The target was a DNA binding HTH domain-containing protein from Acidobacteriota, or possibly one domain of it.

Target sequence: MKEQSLNGRMGALVDELVHRGLTLEQARREFERQFIVASLRSNDGNVGRSAKSLGIHRNTLRNKVANLGIETEDYAARRQRGVGQRRSRRASSASEA

Starting antibody Fv, numbered sequentially along each chain: VH: QVQLQESGPGLVKPSETLSLTCTVSGFSVSSRFYHWVRQAPGKGLEWLGVIEPDGNTRYNTPFTSRLTISVDTSKNQFSLKLSSVTAADTAVYYCARGGSSGFPHWGQGTLVTVSS VL: EIVLTQSPDFQSVTPKEKVTITCRASQSLLSGLHWYQQKPDQSPKLLIKHGSELVSGIPSRFSGSGSGTDFTLTINSLEAEDAATYYCQQTQQYPPTFGQGTKLEIK

This is the structural model for those sequences.
Amino acid sequence: MKEQSLNGRMGALVDELVHRGLTLEQARREFERQFIVASLRSNDGNVGRSAKSLGIHRNTLRNKVANLGIETEDYAARRQRGVGQRRSRRASSASEA
Amino acid sequence: QVQLQESGPGLVKPSETLSLTCTVSGFSVSSRFYHWVRQAPGKGLEWLGVIEPDGNTRYNTPFTSRLTISVDTSKNQFSLKLSSVTAADTAVYYCARGGSSGFPHWGQGTLVTVSS
Amino acid sequence: EIVLTQSPDFQSVTPKEKVTITCRASQSLLSGLHWYQQKPDQSPKLLIKHGSELVSGIPSRFSGSGSGTDFTLTINSLEAEDAATYYCQQTQQYPPTFGQGTKLEIK
């Protein structure tokens, strides 16, 4: 079974963006936004860990987040202990009280 | 938590300058993009302009000759001045924070009436 | 400038039913399309960003879809408190622009 390479898939995406008439800057900003958001999701909204994952300094990421209009609190860990990793519905388990 | 609050006179005479201030709390005014948006009674939303973290401004084309947006970092405020107003400038004026991901934070709005 | 045209301008709907509101852009958009709710005498409230991303705290009956020039806001099982005016907005290009609005009333 033959897989399309990552480079091949990137080329196909770029061809579509060019066909739709997106400017280089519009495409660059969207790719950067999605890359940063993926890192924030993986790090529960922690800017320091996300900057490390991205290979950039914390202040650089902070500036990019501001420029792109990203709200980092949207990616903060939630009180869903029982869904992803069990530690359950403890005291925040106000439902127990 | 970010909060935005507009302040300024609710009545302005024709040909004078409309002047409003937005006070930002919970976050620095110099670290994000802040906008002015207005809404004439019974009408839709109209973007006026933005001040960027680096102090640069951008204005919607119809307003470039009459609109000034400025910032006072010591008071954590940004301001709007719209010169030579007419009755067409009567609207609720909102300040907002946002960028390419939309505007998640808005003030409550303040009605400014332009009347003799 | 990118013009956004909403449809319909006004809709009267029955509670619990599905509502769709459309937004057509004069130029292709990648991700810079957002939806707002505005109730009388209130400021706009961001519901959906980037076409389909539900904002934290917004009820899951709201959803967004579409790409390119055609976008849709959907309310599944309409609630009485959803009576409001809805706006789309693009932020891909200066100046950011809003649709003309869709007023939603409950029968």

Nothing was measured in a lab: a model predicted the structures, and each effect was judged by how it scored the interface.

The first design carried light-chain S28W, which was predicted to be beneficial. Ser28, in CDR-L1, had only grazed target Arg20, whereas the tryptophan packed against target Leu17, Arg20 and Leu22 in a shifted pose. Its broad ring probably helped by covering the two leucines and the aliphatic stem of the arginine. This design became the template for further mutations.

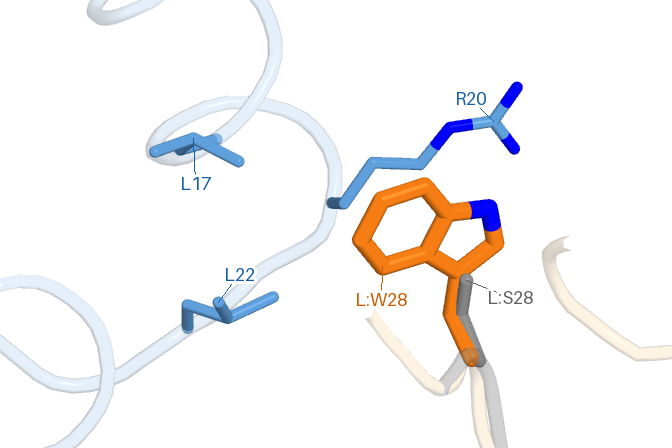
Light-chain S28W beside target Leu17, Arg20 and Leu22, with the old binder laid onto the new pose, the old side chain gray, the new one orange and target residues blue. Only one of the repeated predictions is pictured each time, with dashes for its possible hydrogen bonds; the text counts only contacts that most of the models share.

Light-chain S31R, in the same loop, gave a large predicted loss. Ser31 had formed a hydrogen bond to target Glu30, and with arginine there the binder could not be placed reliably. Arginine might seem a natural partner for a glutamate, but its bulk or the nearby target Arg33 may have interfered. Without a dependable structure, that remained conjecture. The template kept Ser31.

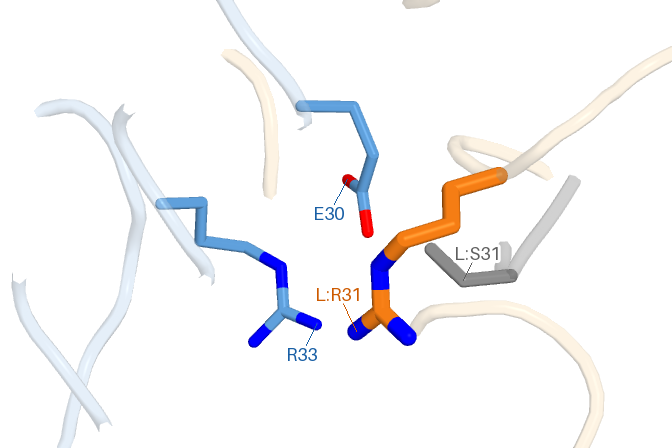
Light-chain S31R with target Glu30 and Arg33.

Heavy-chain F27K, in CDR-H1, was predicted to be neutral. The phenylalanine had no consistent contact with the target, while the lysine formed a salt bridge to target Glu73. The pose moved, and heavy-chain Arg32 gained a hydrogen bond to the backbone of target Ile70. These polar contacts may have only repaid the cost of displacing water, and the mutation was not kept.

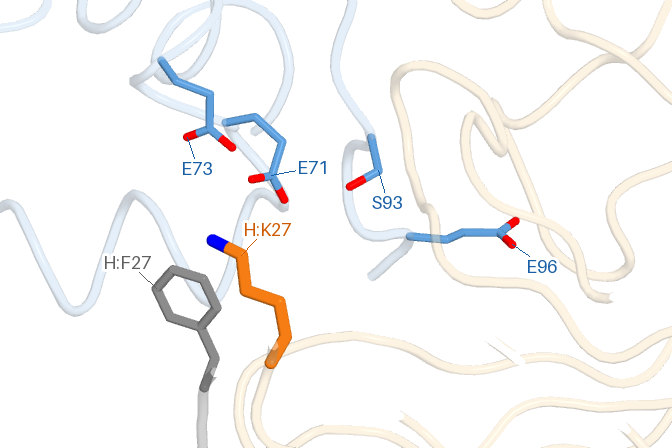
Heavy-chain F27K with target Glu71, Glu73, Ser93 and Glu96.

With heavy-chain F33Y, also in CDR-H1, predicted binding was essentially unchanged. Although the pose shifted, either ring rested against target Asn67, so the added hydroxyl appeared to offer little. Phe33 stayed.

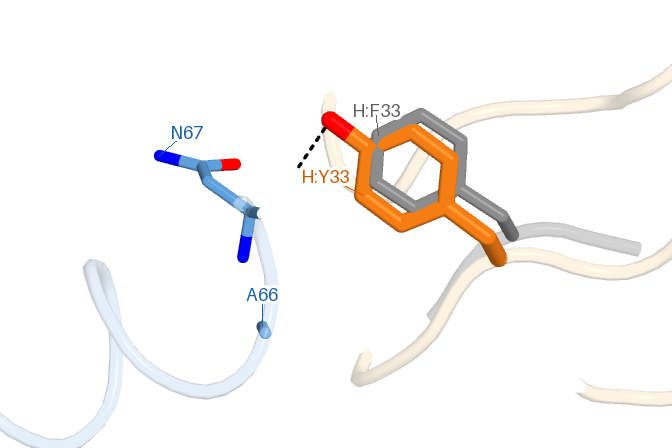
Heavy-chain F33Y near target Ala66 and Asn67.

The design with heavy-chain P53I, in CDR-H2, was superior by the score. Proline and isoleucine each made only glancing contact with target Asn67, so the contacts did not explain the gain. The pose shifted, perhaps because removing proline let the loop settle differently. Ile53 joined light-chain Trp28 in the template.

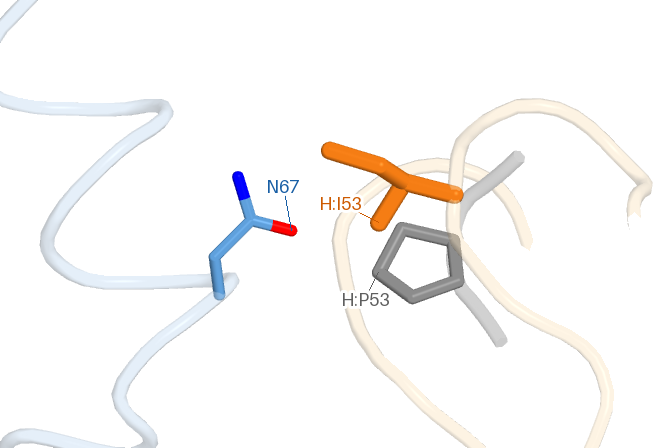
Heavy-chain P53I beside target Asn67.

Light-chain S31D made predicted binding much weaker. In place of the serine's hydrogen bond to target Glu30, the aspartate set a negative charge close to that same carboxylate. It did form a salt bridge to target Arg33 and a hydrogen bond to target Gln34. Elsewhere, heavy-chain Phe33 gained packing against target Ala66, while light-chain Leu30 lost its packing against target Leu17. Repulsion plausibly outweighed the new contacts, but since arginine had also fared badly, the position seemed to need a small, uncharged hydrogen-bonding group. The mutation was dropped.

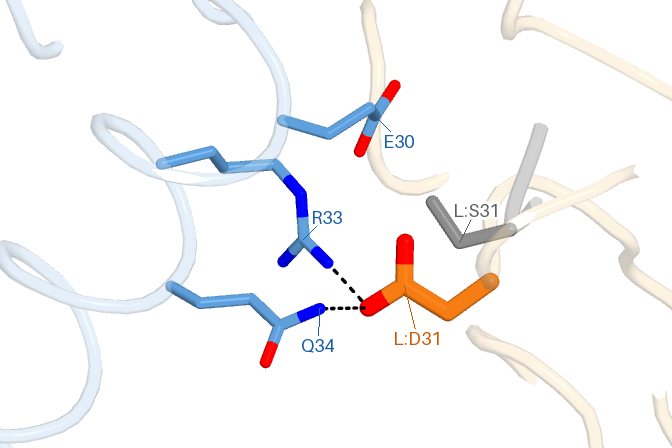
Light-chain S31D among target Glu30, Arg33 and Gln34.

Heavy-chain G99L, in CDR-H3, brought neither a predicted gain nor a loss. The leucine lay against target Leu68 and Gly69, which the glycine had scarcely reached, and heavy-chain Ile53 closed onto target Asn67. However, light-chain Gln92 no longer packed against target Gln26. One contact may simply have been traded for others, and the template retained Gly99.

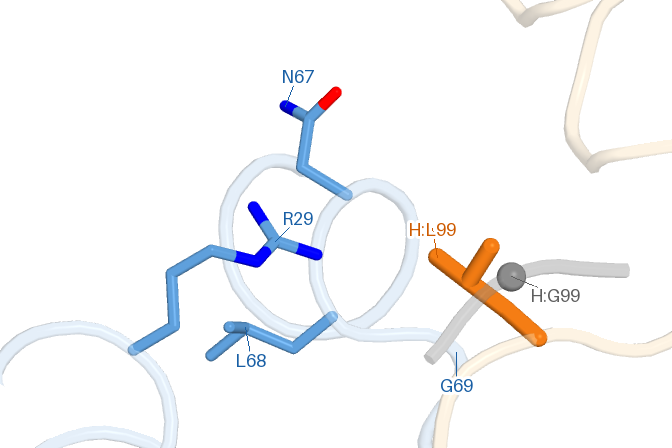
Heavy-chain G99L with target Arg29, Asn67, Leu68 and Gly69.

Light-chain E53Q, in CDR-L2, was predicted to be deleterious. The glutamate had only brushed target Arg33, Arg41 and Tyr75, and the glutamine held no stable contact, although heavy-chain Ser101 gained a hydrogen bond to the backbone of target Gly69. Because the two side chains are nearly the same size, the loss suggested that a negative charge near the two arginines was useful even without close contact. Glu53 was retained.

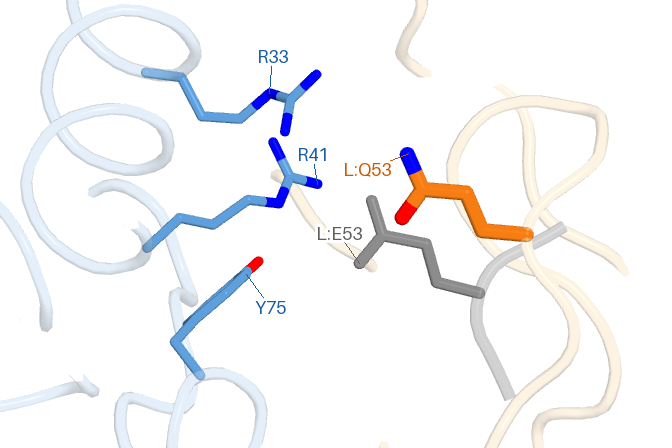
Light-chain E53Q near target Arg33, Arg41 and Tyr75.

The light-chain W28D design was predicted to bind more weakly than the template. The aspartate made a salt bridge to target Arg20, and light-chain Gln93 gained a hydrogen bond to target Gln26, but the tryptophan's packing across target Leu17, Arg20 and Leu22 was gone. Pairing with the arginine's charge was apparently worth less than covering the nonpolar surface around it, and Trp28 stayed.

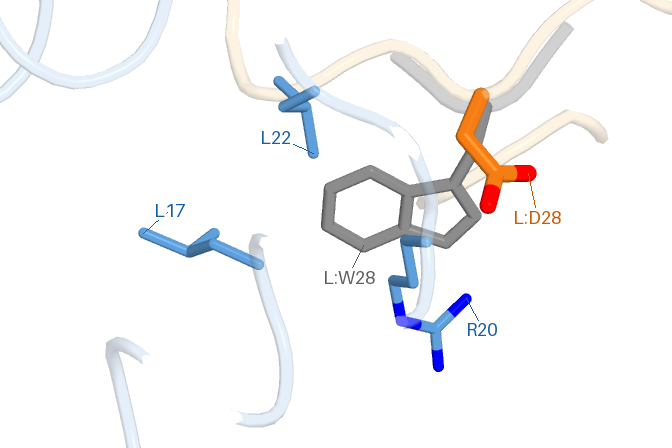
Light-chain W28D with target Leu17, Arg20 and Leu22.

Light-chain W28S, a return to the starting residue, was inferior by the score. In a shifted pose, the serine only skimmed target Arg20 and Leu22. A new hydrogen bond from heavy-chain Ser101 to the backbone of target Gly69 did not make up the difference. The tryptophan thus still mattered with heavy-chain Ile53 present, and it was kept.

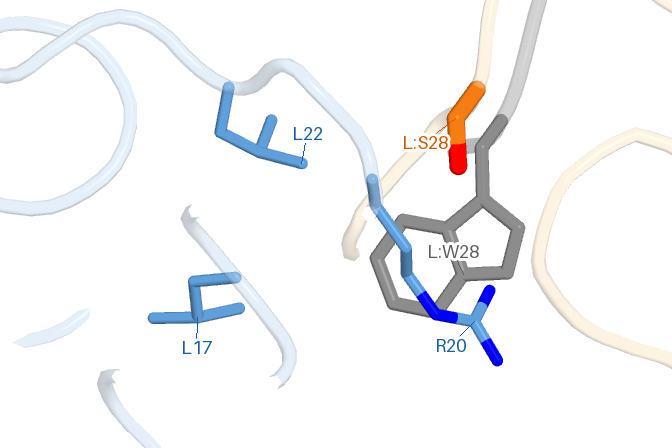
Light-chain W28S beside target Leu17, Arg20 and Leu22.

Light-chain W28R was predicted to be strongly deleterious. No reliable binding arrangement emerged, so the arginine's contacts could not be read. It may have both given up the ring's packing on target Leu17 and Leu22 and brought a like charge toward target Arg20. The template was left as it was.

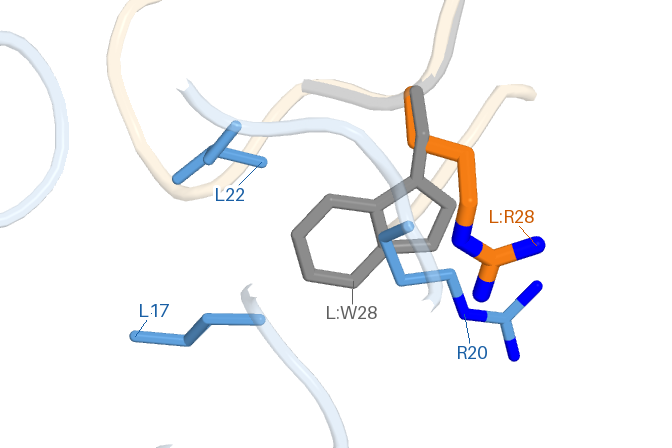
Light-chain W28R laid onto the earlier design's pose, with target Leu17, Arg20 and Leu22.

Heavy-chain S100T, in CDR-H3, was level with the template by the score. Threonine preserved the serine's hydrogen bond to the backbone of target Leu68 and added packing against target Arg29. The shared hydroxyl was probably the useful feature, with the extra methyl group merely tolerated. Ser100 remained.

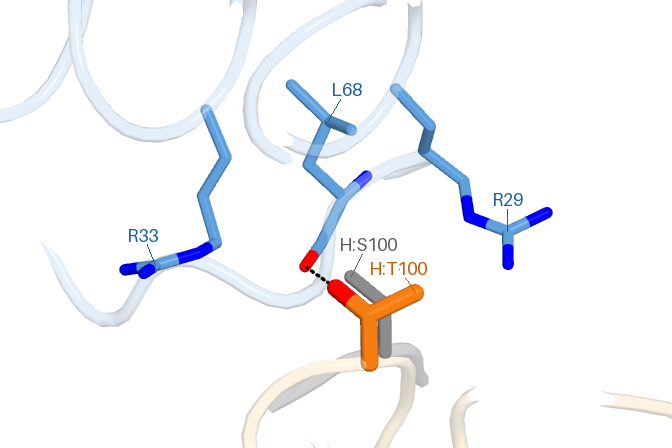
Heavy-chain S100T with target Arg29, Arg33 and Leu68.

The design carrying heavy-chain P104R, also in CDR-H3, was predicted to bind more tightly. Like the proline, the arginine packed against target Glu71, but it also reached target Asp74 to form a salt bridge. Light-chain Glu53 gained a hydrogen bond to target Tyr75, while light-chain Gln92 lost its packing against target Gln26. A long, positive side chain likely suited this acidic stretch because it added a charge pair while preserving the existing contact. Arg104 was carried into the template.

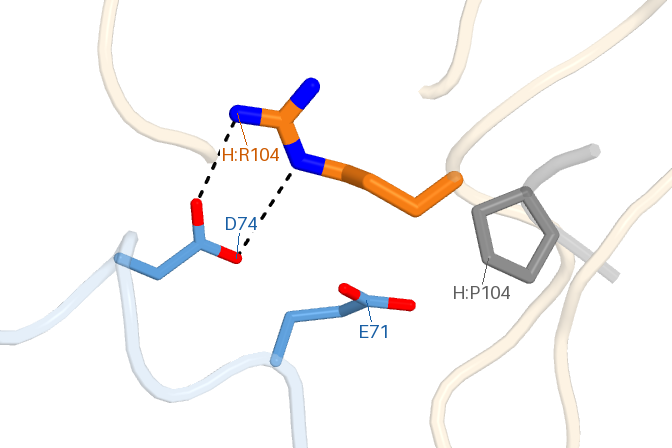
Heavy-chain P104R beside target Glu71 and Asp74.

On this template, light-chain W28Q produced a predicted loss. The glutamine hydrogen-bonded to target Arg20 and lay against it, but did not reproduce the ring's packing on target Leu17 and Leu22. The pose shifted, and light-chain Leu30 also came away from target Leu17. Engaging the arginine alone again seemed insufficient, and the mutation was discarded.

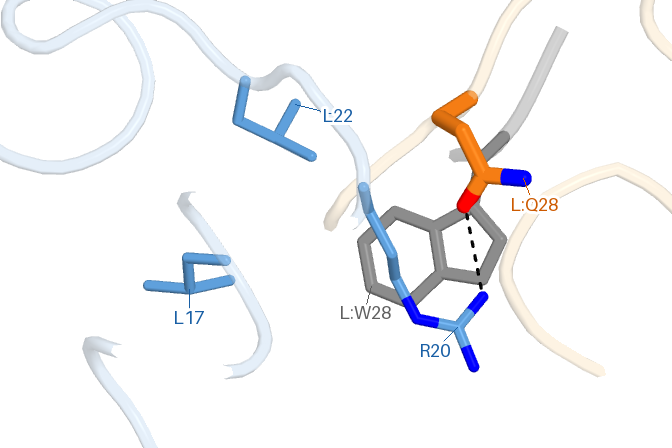
Light-chain W28Q with target Leu17, Arg20 and Leu22.

When light-chain W28S was repeated with heavy-chain Arg104 present, predicted binding was far weaker. The pose moved and the serine again made only marginal contact with target Arg20 and Leu22, although light-chain Gln92 regained its packing against target Gln26. Uncovering the leucine patch was the likely cause, but the contacts did not show why the penalty was larger this time. Trp28 stayed in place.

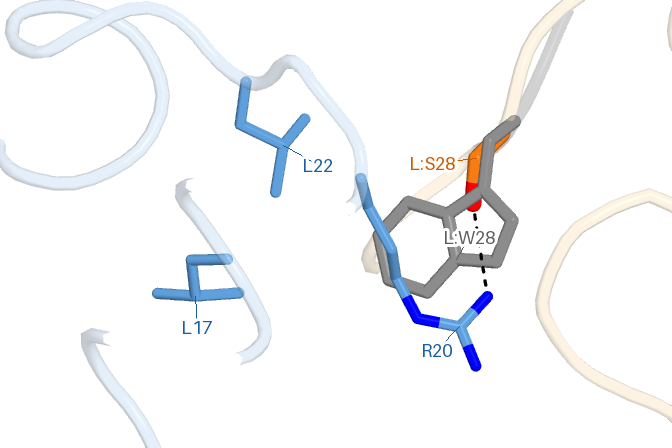
Light-chain W28S near target Leu17, Arg20 and Leu22.

Heavy-chain R97N, at the base of CDR-H3, was predicted to be deleterious. The arginine had formed a salt bridge to target Glu71, which the shorter, neutral asparagine hardly reached. Light-chain Glu53 also lost its hydrogen bond to target Tyr75, while heavy-chain Ser101 gained one to the backbone of target Gly69. The missing charge pair probably accounted for the loss, and Arg97 was kept.

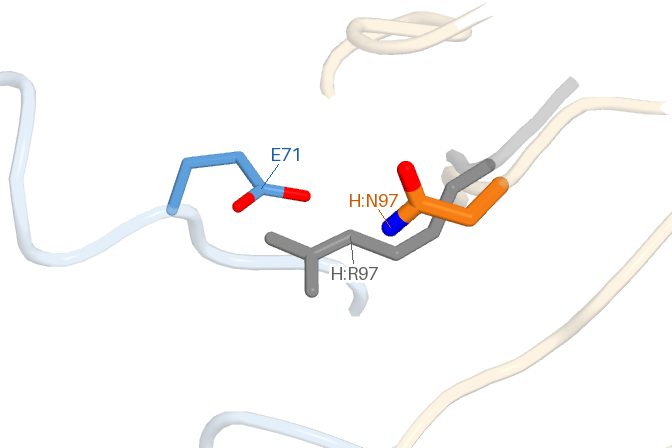
Heavy-chain R97N beside target Glu71.

The best design overall combined light-chain S28W with heavy-chain P53I/P104R. It was far superior to the starting antibody by the score, and its interface was predicted with confidence.

Its sequence: VH: QVQLQESGPGLVKPSETLSLTCTVSGFSVSSRFYHWVRQAPGKGLEWLGVIEIDGNTRYNTPFTSRLTISVDTSKNQFSLKLSSVTAADTAVYYCARGGSSGFRHWGQGTLVTVSS VL: EIVLTQSPDFQSVTPKEKVTITCRASQWLLSGLHWYQQKPDQSPKLLIKHGSELVSGIPSRFSGSGSGTDFTLTINSLEAEDAATYYCQQTQQYPPTFGQGTKLEIK

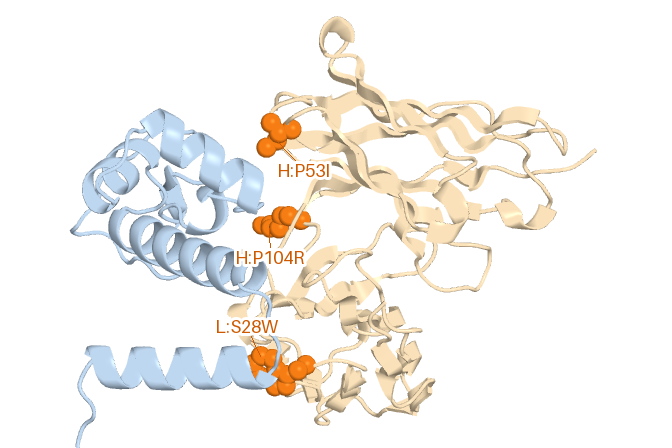
The whole final complex, with the target pale blue, the binder pale orange and the side chains that differ from the start as orange spheres.

For the light chain, the predictions favored a large aromatic residue at position 28 to cover target Leu17, Arg20 and Leu22, with light-chain Leu30 packing alongside. Light-chain position 31 did best as a small, neutral hydrogen-bond donor to target Glu30. Light-chain position 53 did better with a negative charge, and in the best design its glutamate paired with target Arg41 and hydrogen-bonded to target Tyr75. Light-chain Lys49, His50 and Ser56 contacted target Asp74, Arg33 and Arg81, respectively, although their importance was not tested.

For the heavy chain, the predictions favored arginines at positions 97 and 104, facing target Glu71 and Asp74. Either serine or threonine served at heavy-chain position 100, bonding to the backbone of target Leu68. Isoleucine was preferred to proline at heavy-chain position 53, where it ultimately packed against target Ala66 and Asn67.

The changes to avoid, by these predictions, were small, polar or charged replacements for light-chain Trp28, either charge at light-chain position 31, and neutralizing light-chain Glu53 or heavy-chain Arg97. Extra contacts from heavy-chain positions 27, 99 and 100 brought no predicted gain, so a new contact alone was a poor guide to a better design.